Interviewer: The target is a left-handed parallel beta-helix acyltransferase from Syntrophotalea carbinolica: MIFIHKLYTLLRNKVSKTSLKNLIKCGVGTQIHFSTKISYKKKVSIGDYVYIGPKCNFIGRGGLLIGDHVIIAPETTILTSLHRYREADMVPYDNVELLKPVVIEKCVWIGIRAIIMPGVTIGEGSIVGAGAVVTKSCPPGSILGGNPAHIIGSRDMEDYRKCIKKNMYYFMNKQIHNVEKVEVCQID

The starting binder is a nanobody: QVQLVESGGGLVQAGGSLRLSCVVSGSISSTNRLGWYRQAPGKQRELVAAIYGNGAAFYVDSVKGRFTISKDNAKKTVYLQMNSLKPEDTADYFCNLSNVLRSSDDVWGQGTQVTVSS

Folding the sequences together gives this model.
Amino acid sequence: MIFIHKLYTLLRNKVSKTSLKNLIKCGVGTQIHFSTKISYKKKVSIGDYVYIGPKCNFIGRGGLLIGDHVIIAPETTILTSLHRYREADMVPYDNVELLKPVVIEKCVWIGIRAIIMPGVTIGEGSIVGAGAVVTKSCPPGSILGGNPAHIIGSRDMEDYRKCIKKNMYYFMNKQIHNVEKVEVCQID
Amino acid sequence: QVQLVESGGGLVQAGGSLRLSCVVSGSISSTNRLGWYRQAPGKQRELVAAIYGNGAAFYVDSVKGRFTISKDNAKKTVYLQMNSLKPEDTADYFCNLSNVLRSSDDVWGQGTQVTVSS
């Protein structure tokens, strides 16, 4: 039973890696859970040391760029196009598809079950809270929450830049230097 | 490889205008972002405005409606038009080039001082 399960996993990983070759780019050290769906891969570029969790759905019809060191938690949806409904020739929308590319800049962390709407740019180092529905672009270091999402805070960008200068990227260091998770109990 | 040279700073009365220029030497890719940052004495360097390869611009709330970032691709120059200047806008202004997708070092200019007298 265990060996059959391992064989199935190996075959599935091989198929998944072949499918990733249809991306514009899938960078060094990037890991994408096999349950995550990416459509229109010829319009999707994913950088180095990106982690994409399970059960995400990225619809790349309008174009999708994901920078280096991005971490995307499970069940995140990214949309890059919209049906035309304003001044449409048909209802509830017509046969025109509006292409509105999405850019996830480097070192962004997207929380579980977030939804990124067409045409959004998420500035570098930003954090998208769990369950957020992002309808508007944000500058670097933004912390977003809610539906519709709004800026609820900002990162200390000086600390962020110090980490960048020292190459202290979490997912890269986990892979290359075997940095282990440290668990700290905090009760407030 | 890529160098940034700012100009256009100076002393101006409150309510006045200045136009900063940043000349870029070297190659610029479509994934580069050009921006203006400022740093007042004793404060952290903060973003003021940025412009992307597709022409999209961002502004911090404190300068919206007063400042305009633009670029001239033929001259490889990025501008910051600063109108309705306030004493709070007094700072060193730095041009910045970053790659928004790639983990690489930013490029900074040497800065140009803007002083707004009350």

Numbering each chain sequentially, where do they meet?

Designer: The binder's CDR3 runs along target loops, hydrogen-bonding to D68 and K106. Binder L101 rests against target L65 and G67, while binder R33 and R102 form salt bridges with target E124 and with D48 and D68, respectively. All structures and outcomes here are computational predictions of the interface, not measurements.

Interviewer: Each round changes the binder and compares it with the reference, the best design so far. What about V100N and R102H?

Designer: The prediction is essentially level, so the reference stays. N100 adds a hydrogen bond to target E105. H102 trades the salt bridges for a hydrogen bond to target D68, but escapes the like charge of target K25. Gains and losses may cancel.

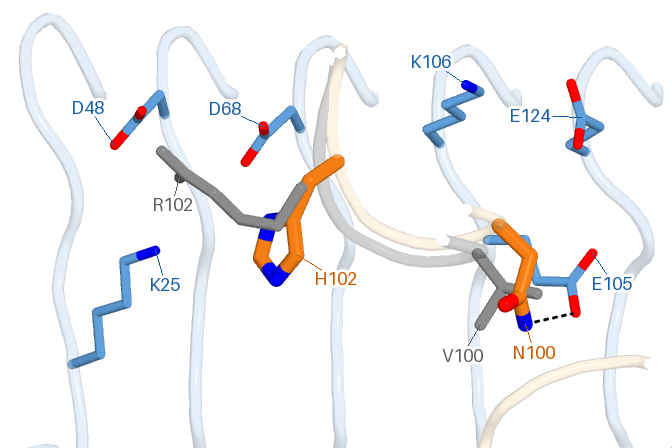
R102H and V100N near target D48, D68 and E105, with old side chains gray, new ones orange and target residues blue. The close-ups each come from a single predicted structure, whose polar contacts are dashed; the discussion ignores those that don't recur across predictions.

Interviewer: And V100N with F58Y?

Designer: Predicted binding is weaker. Y58 reaches target S137 and N100 hydrogen-bonds to target E105 and E124, so the contacts don't explain the loss.

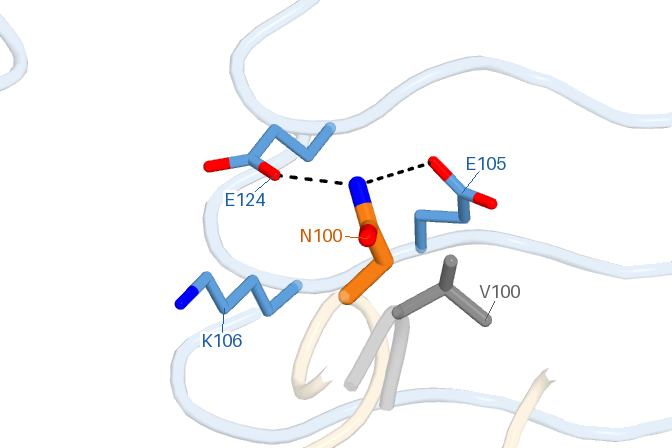
V100N beside target E105, K106 and E124.

Interviewer: R33Y, V100N and R102Y?

Designer: That comes out far behind in the prediction, with no reliable binding arrangement. Removing both arginines from this acidic surface is a plausible cause.

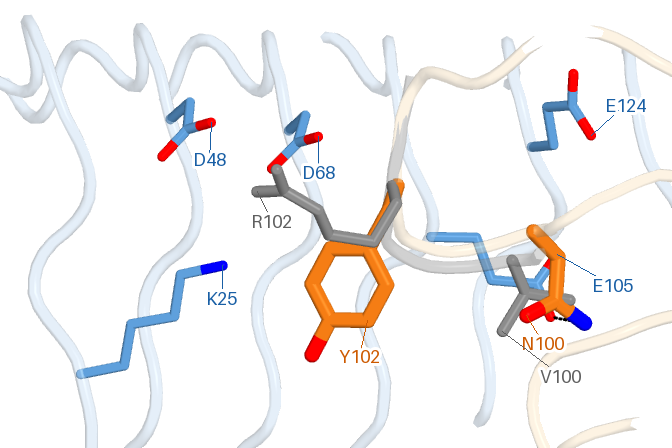
R102Y and V100N near target D48, D68 and E105.

Interviewer: What do S98M and L101V do?

Designer: They are computed to be strongly unfavorable, and the complex becomes uncertain. S98 has no stable target contact, while L101 lies against target L65 and G67. Added bulk at 98 or shorter reach at 101 could be responsible.

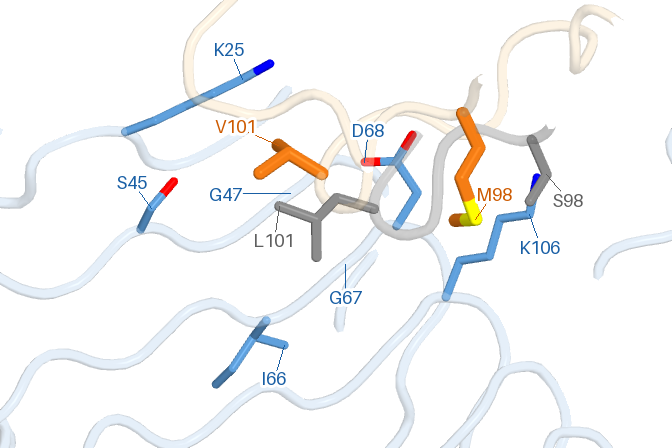
L101V and S98M near target G67, D68 and K106.

Interviewer: How about G53S and A56L in CDR2?

Designer: The pair comes out ahead in the prediction and becomes the reference. Neither position contacts the target steadily before or after, though binder S98 gains a hydrogen bond to target E124. The effect may be indirect, perhaps through loop shape.

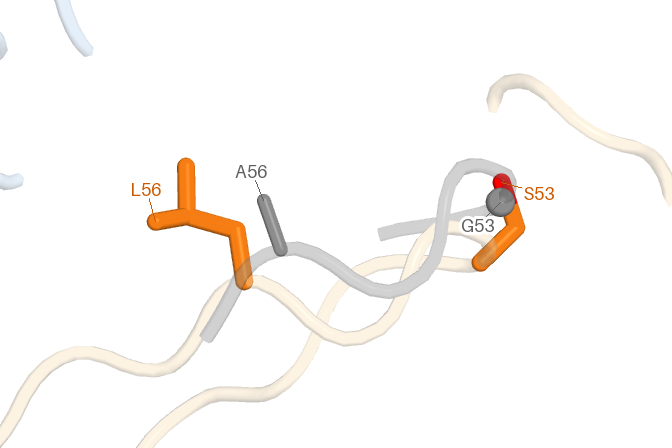
A56L and G53S, with no target residue close enough to draw.

Interviewer: F58L, L101V and S104D?

Designer: Predicted binding weakens. In this reference, F58 covers target S137, C138 and P139, whereas leucine reaches only S137, which may be the cost. V101 keeps the old contacts, and position 104 still just grazes target K106.

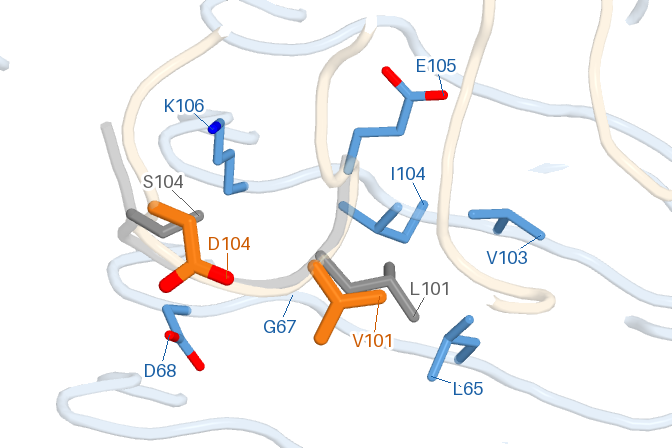
L101V and S104D near target L65, G67 and K106.

Interviewer: What about Y52N with S104G?

Designer: This is computed to be favorable, and both carry forward. In CDR2, N52 keeps the hydrogen bond to target E105 without the ring's packing. G104 brushes target I164 and Y169 as well as K106. Glycine may let CDR3 settle closer, but neither change is isolated.

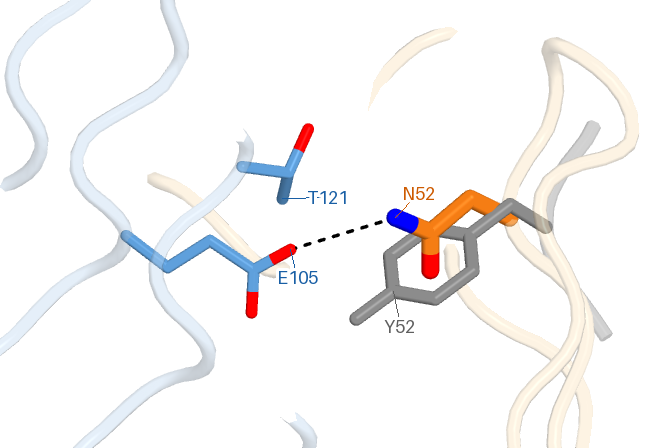
Y52N beside target E105 and T121.

Interviewer: N99W and V100Q?

Designer: They come out behind in the prediction. Both keep their backbone bonds to target K106, and Q100 adds a hydrogen bond to target E105. However, binder L56 loses a contact it now has with target T121, so the larger side chains may shift the fit.

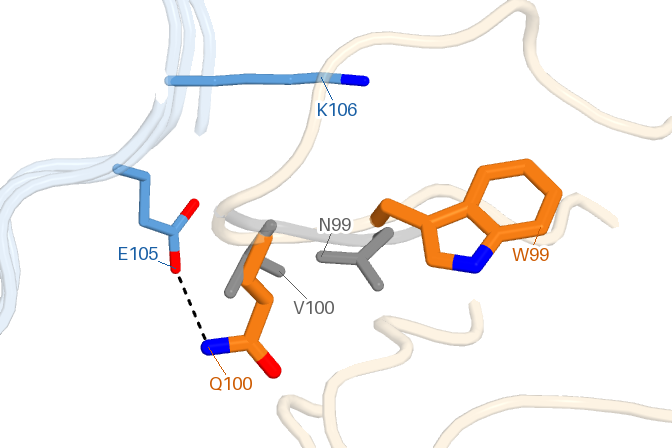
V100Q and N99W beside target E105 and K106.

Interviewer: L101I with D105G?

Designer: The computed effect is unfavorable. Isoleucine preserves leucine's contacts, while glycine gives up a faint touch on target I164 and K165. So small a difference offers little explanation.

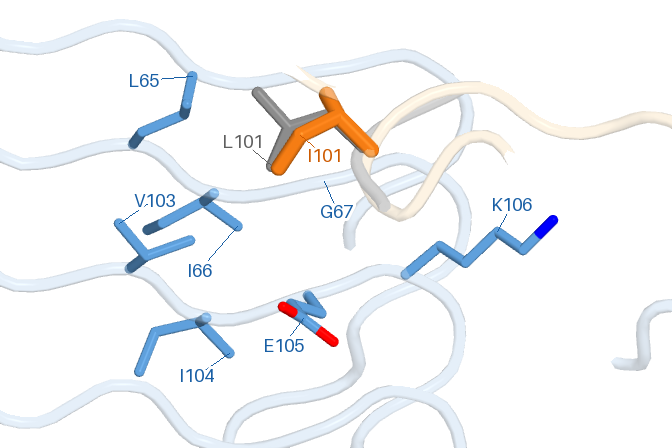
L101I near target L65, G67 and V103.

Interviewer: R33Y and S103R?

Designer: Predicted binding is far weaker, without a trustworthy pose. In the reference, R33 bridges target E105 and E124, and S103 hydrogen-bonds to target D68 beside Y169. Tyrosine removes the charge at 33, and arginine may crowd the space at 103.

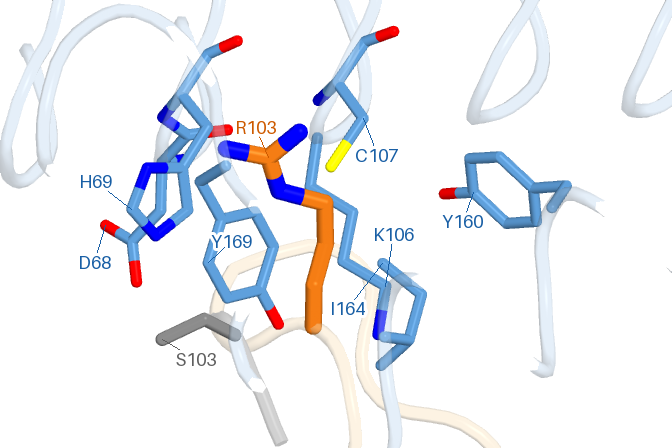
S103R laid onto the earlier design's pose, near target D68, H69 and Y169.

Interviewer: Suppose T31N joins L101I and D105G?

Designer: The prediction shows no clear change, so the reference stands. In CDR1, N31 only skims target L65. Binder R45 gains a salt bridge to target E158 and G104 a backbone bond to target Y169, while S103 loses a hydrogen bond to target D68. T31N seems to offset the other two changes, perhaps indirectly.

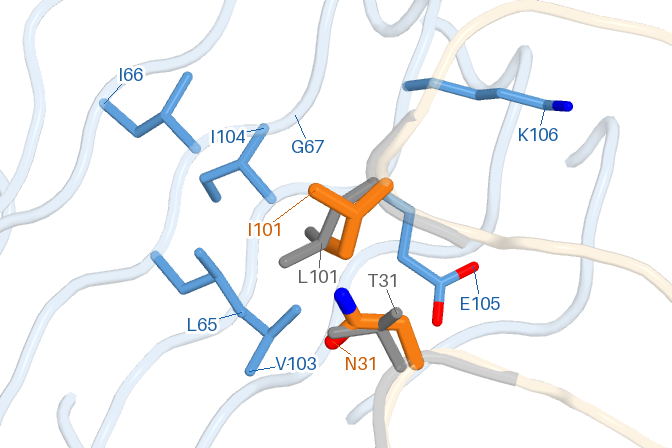
L101I and T31N with target L65, G67 and V103.

Interviewer: F58W and V100S?

Designer: That variant falls behind in the prediction. Tryptophan contacts target P139 and P140 but leaves S137 and C138, possibly fitting that patch less well. S100 retains valine's contacts.

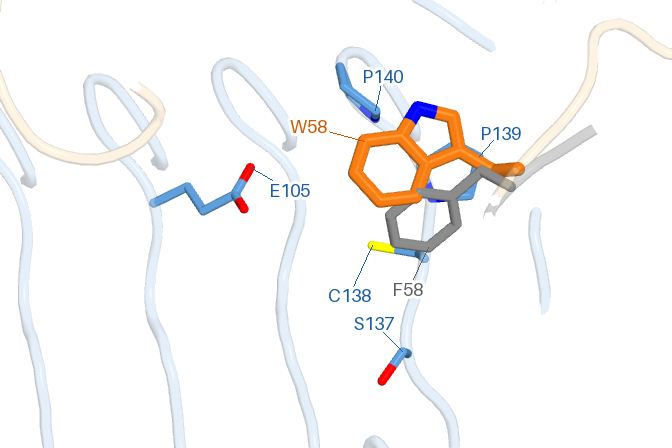
F58W near target S137, C138, P139 and P140.

Interviewer: L34M, A57I and L101I?

Designer: Predicted binding is stronger, making this the reference. M34 in CDR1 and I57 in CDR2 have no steady target contact, and I101 keeps leucine's. Binder R45 gains the salt bridge to target E158, though near the like-charged R161. The changes may adjust how the nanobody sits, but none earns individual credit.

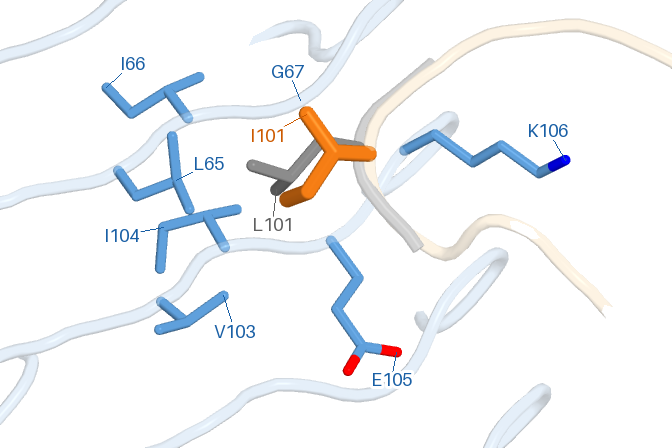
L101I beside target L65, G67 and V103.

Interviewer: F58W with I101F?

Designer: They are computed to be highly unfavorable. F101 reaches additional target residues, I66 and V103, but binder R102 loses its salt bridges to target D48 and D68, suggesting the ring displaces its neighbor. Of F58's contacts, W58 keeps only target P139.

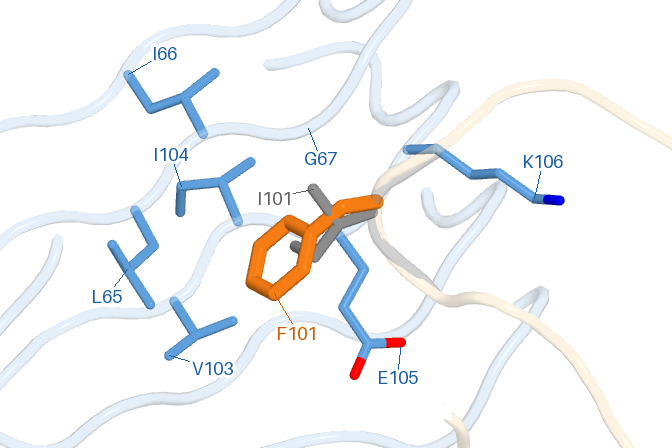
I101F near target L65, I66, G67 and V103.

Interviewer: R33I, N52L and L56A?

Designer: The trio lands far behind in the prediction, with no dependable placement. Nonpolar side chains at 33 and 52 cannot supply the salt bridges and hydrogen bond to the target's glutamates, and alanine probably falls short of target T121 and S137, where L56 rests.

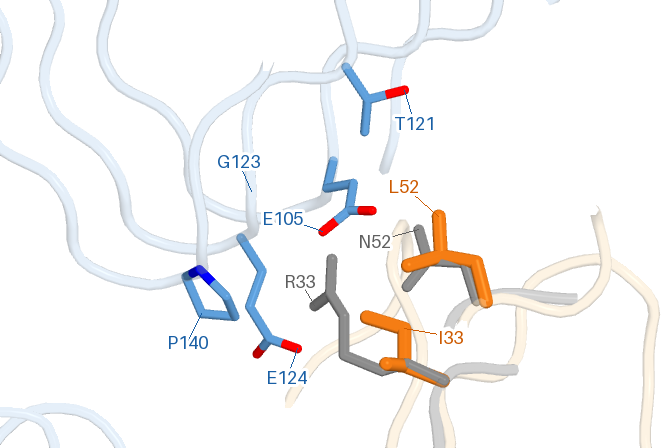
R33I and N52L laid onto the earlier design's pose, near target E105 and E124.

Interviewer: L56Q and I101V?

Designer: Here predicted binding is weaker. Q56 replaces packing with hydrogen bonds to target T121 and S137. V101 keeps its contacts, but binder R102 loses its salt bridges, which may outweigh the new bonds.

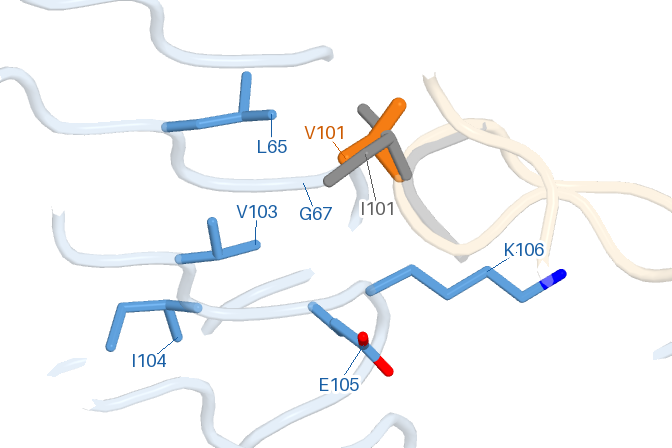
I101V near target L65, G67 and V103.

Interviewer: F58W and R102S?

Designer: The pair is computed to be unfavorable. W58 again holds only target P139. S102 keeps the backbone bond to target K106 and avoids K25's charge, but gives up the bridges to D48 and D68. Either loss could matter.

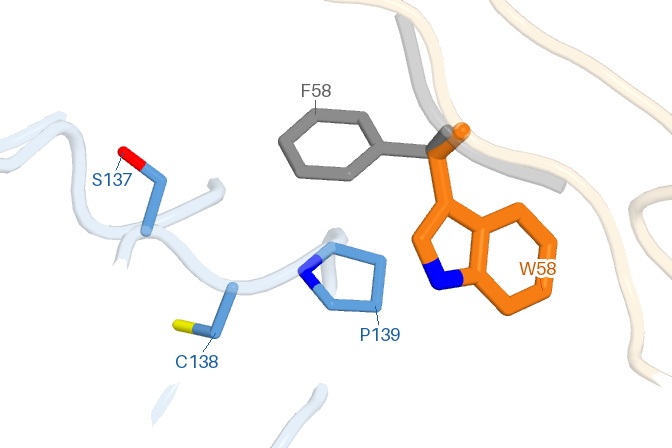
F58W beside target S137, C138 and P139.

Interviewer: Which design is best overall?

Designer: The one carrying L34M, Y52N, G53S, A56L, A57I, L101I and S104G. It comes out far ahead of the start in the prediction, with a confidently modelled interface.

Its sequence is: QVQLVESGGGLVQAGGSLRLSCVVSGSISSTNRMGWYRQAPGKQRELVAAINSNGLIFYVDSVKGRFTISKDNAKKTVYLQMNSLKPEDTADYFCNLSNVIRSGDDVWGQGTQVTVSS

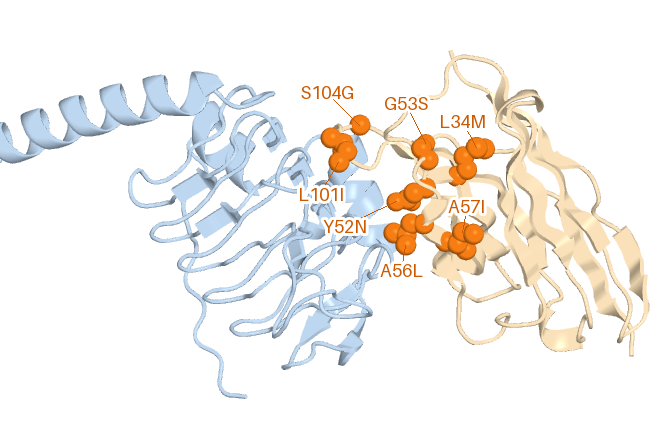
The final complex, with target pale blue, binder pale orange and side chains differing from the start as orange spheres.

Interviewer: What does this target want from a binder?

Designer: The predictions favor a CDR3 whose backbone bonds to target D68 and K106, with positive charge facing the nearby acids: binder R33 toward target E105 and E124, and R102 toward D48 and D68. They favor leucine or isoleucine at binder 101 against target L65 and G67, valine at 100, and small residues at 103 and 104. In CDR2, they favor a hydrogen-bond donor at 52 for target E105, leucine at 56 against target T121 and S137, and phenylalanine at 58 across target S137 to P139.

Since changes come in groups, individual preferences remain inferences. Still, the predictions discourage replacing R33 or F58, putting valine or phenylalanine at 101, and adding bulk at 98, 99 or 103. Extra hydrogen bonds at 56 or 100 bring no predicted gain in these combinations.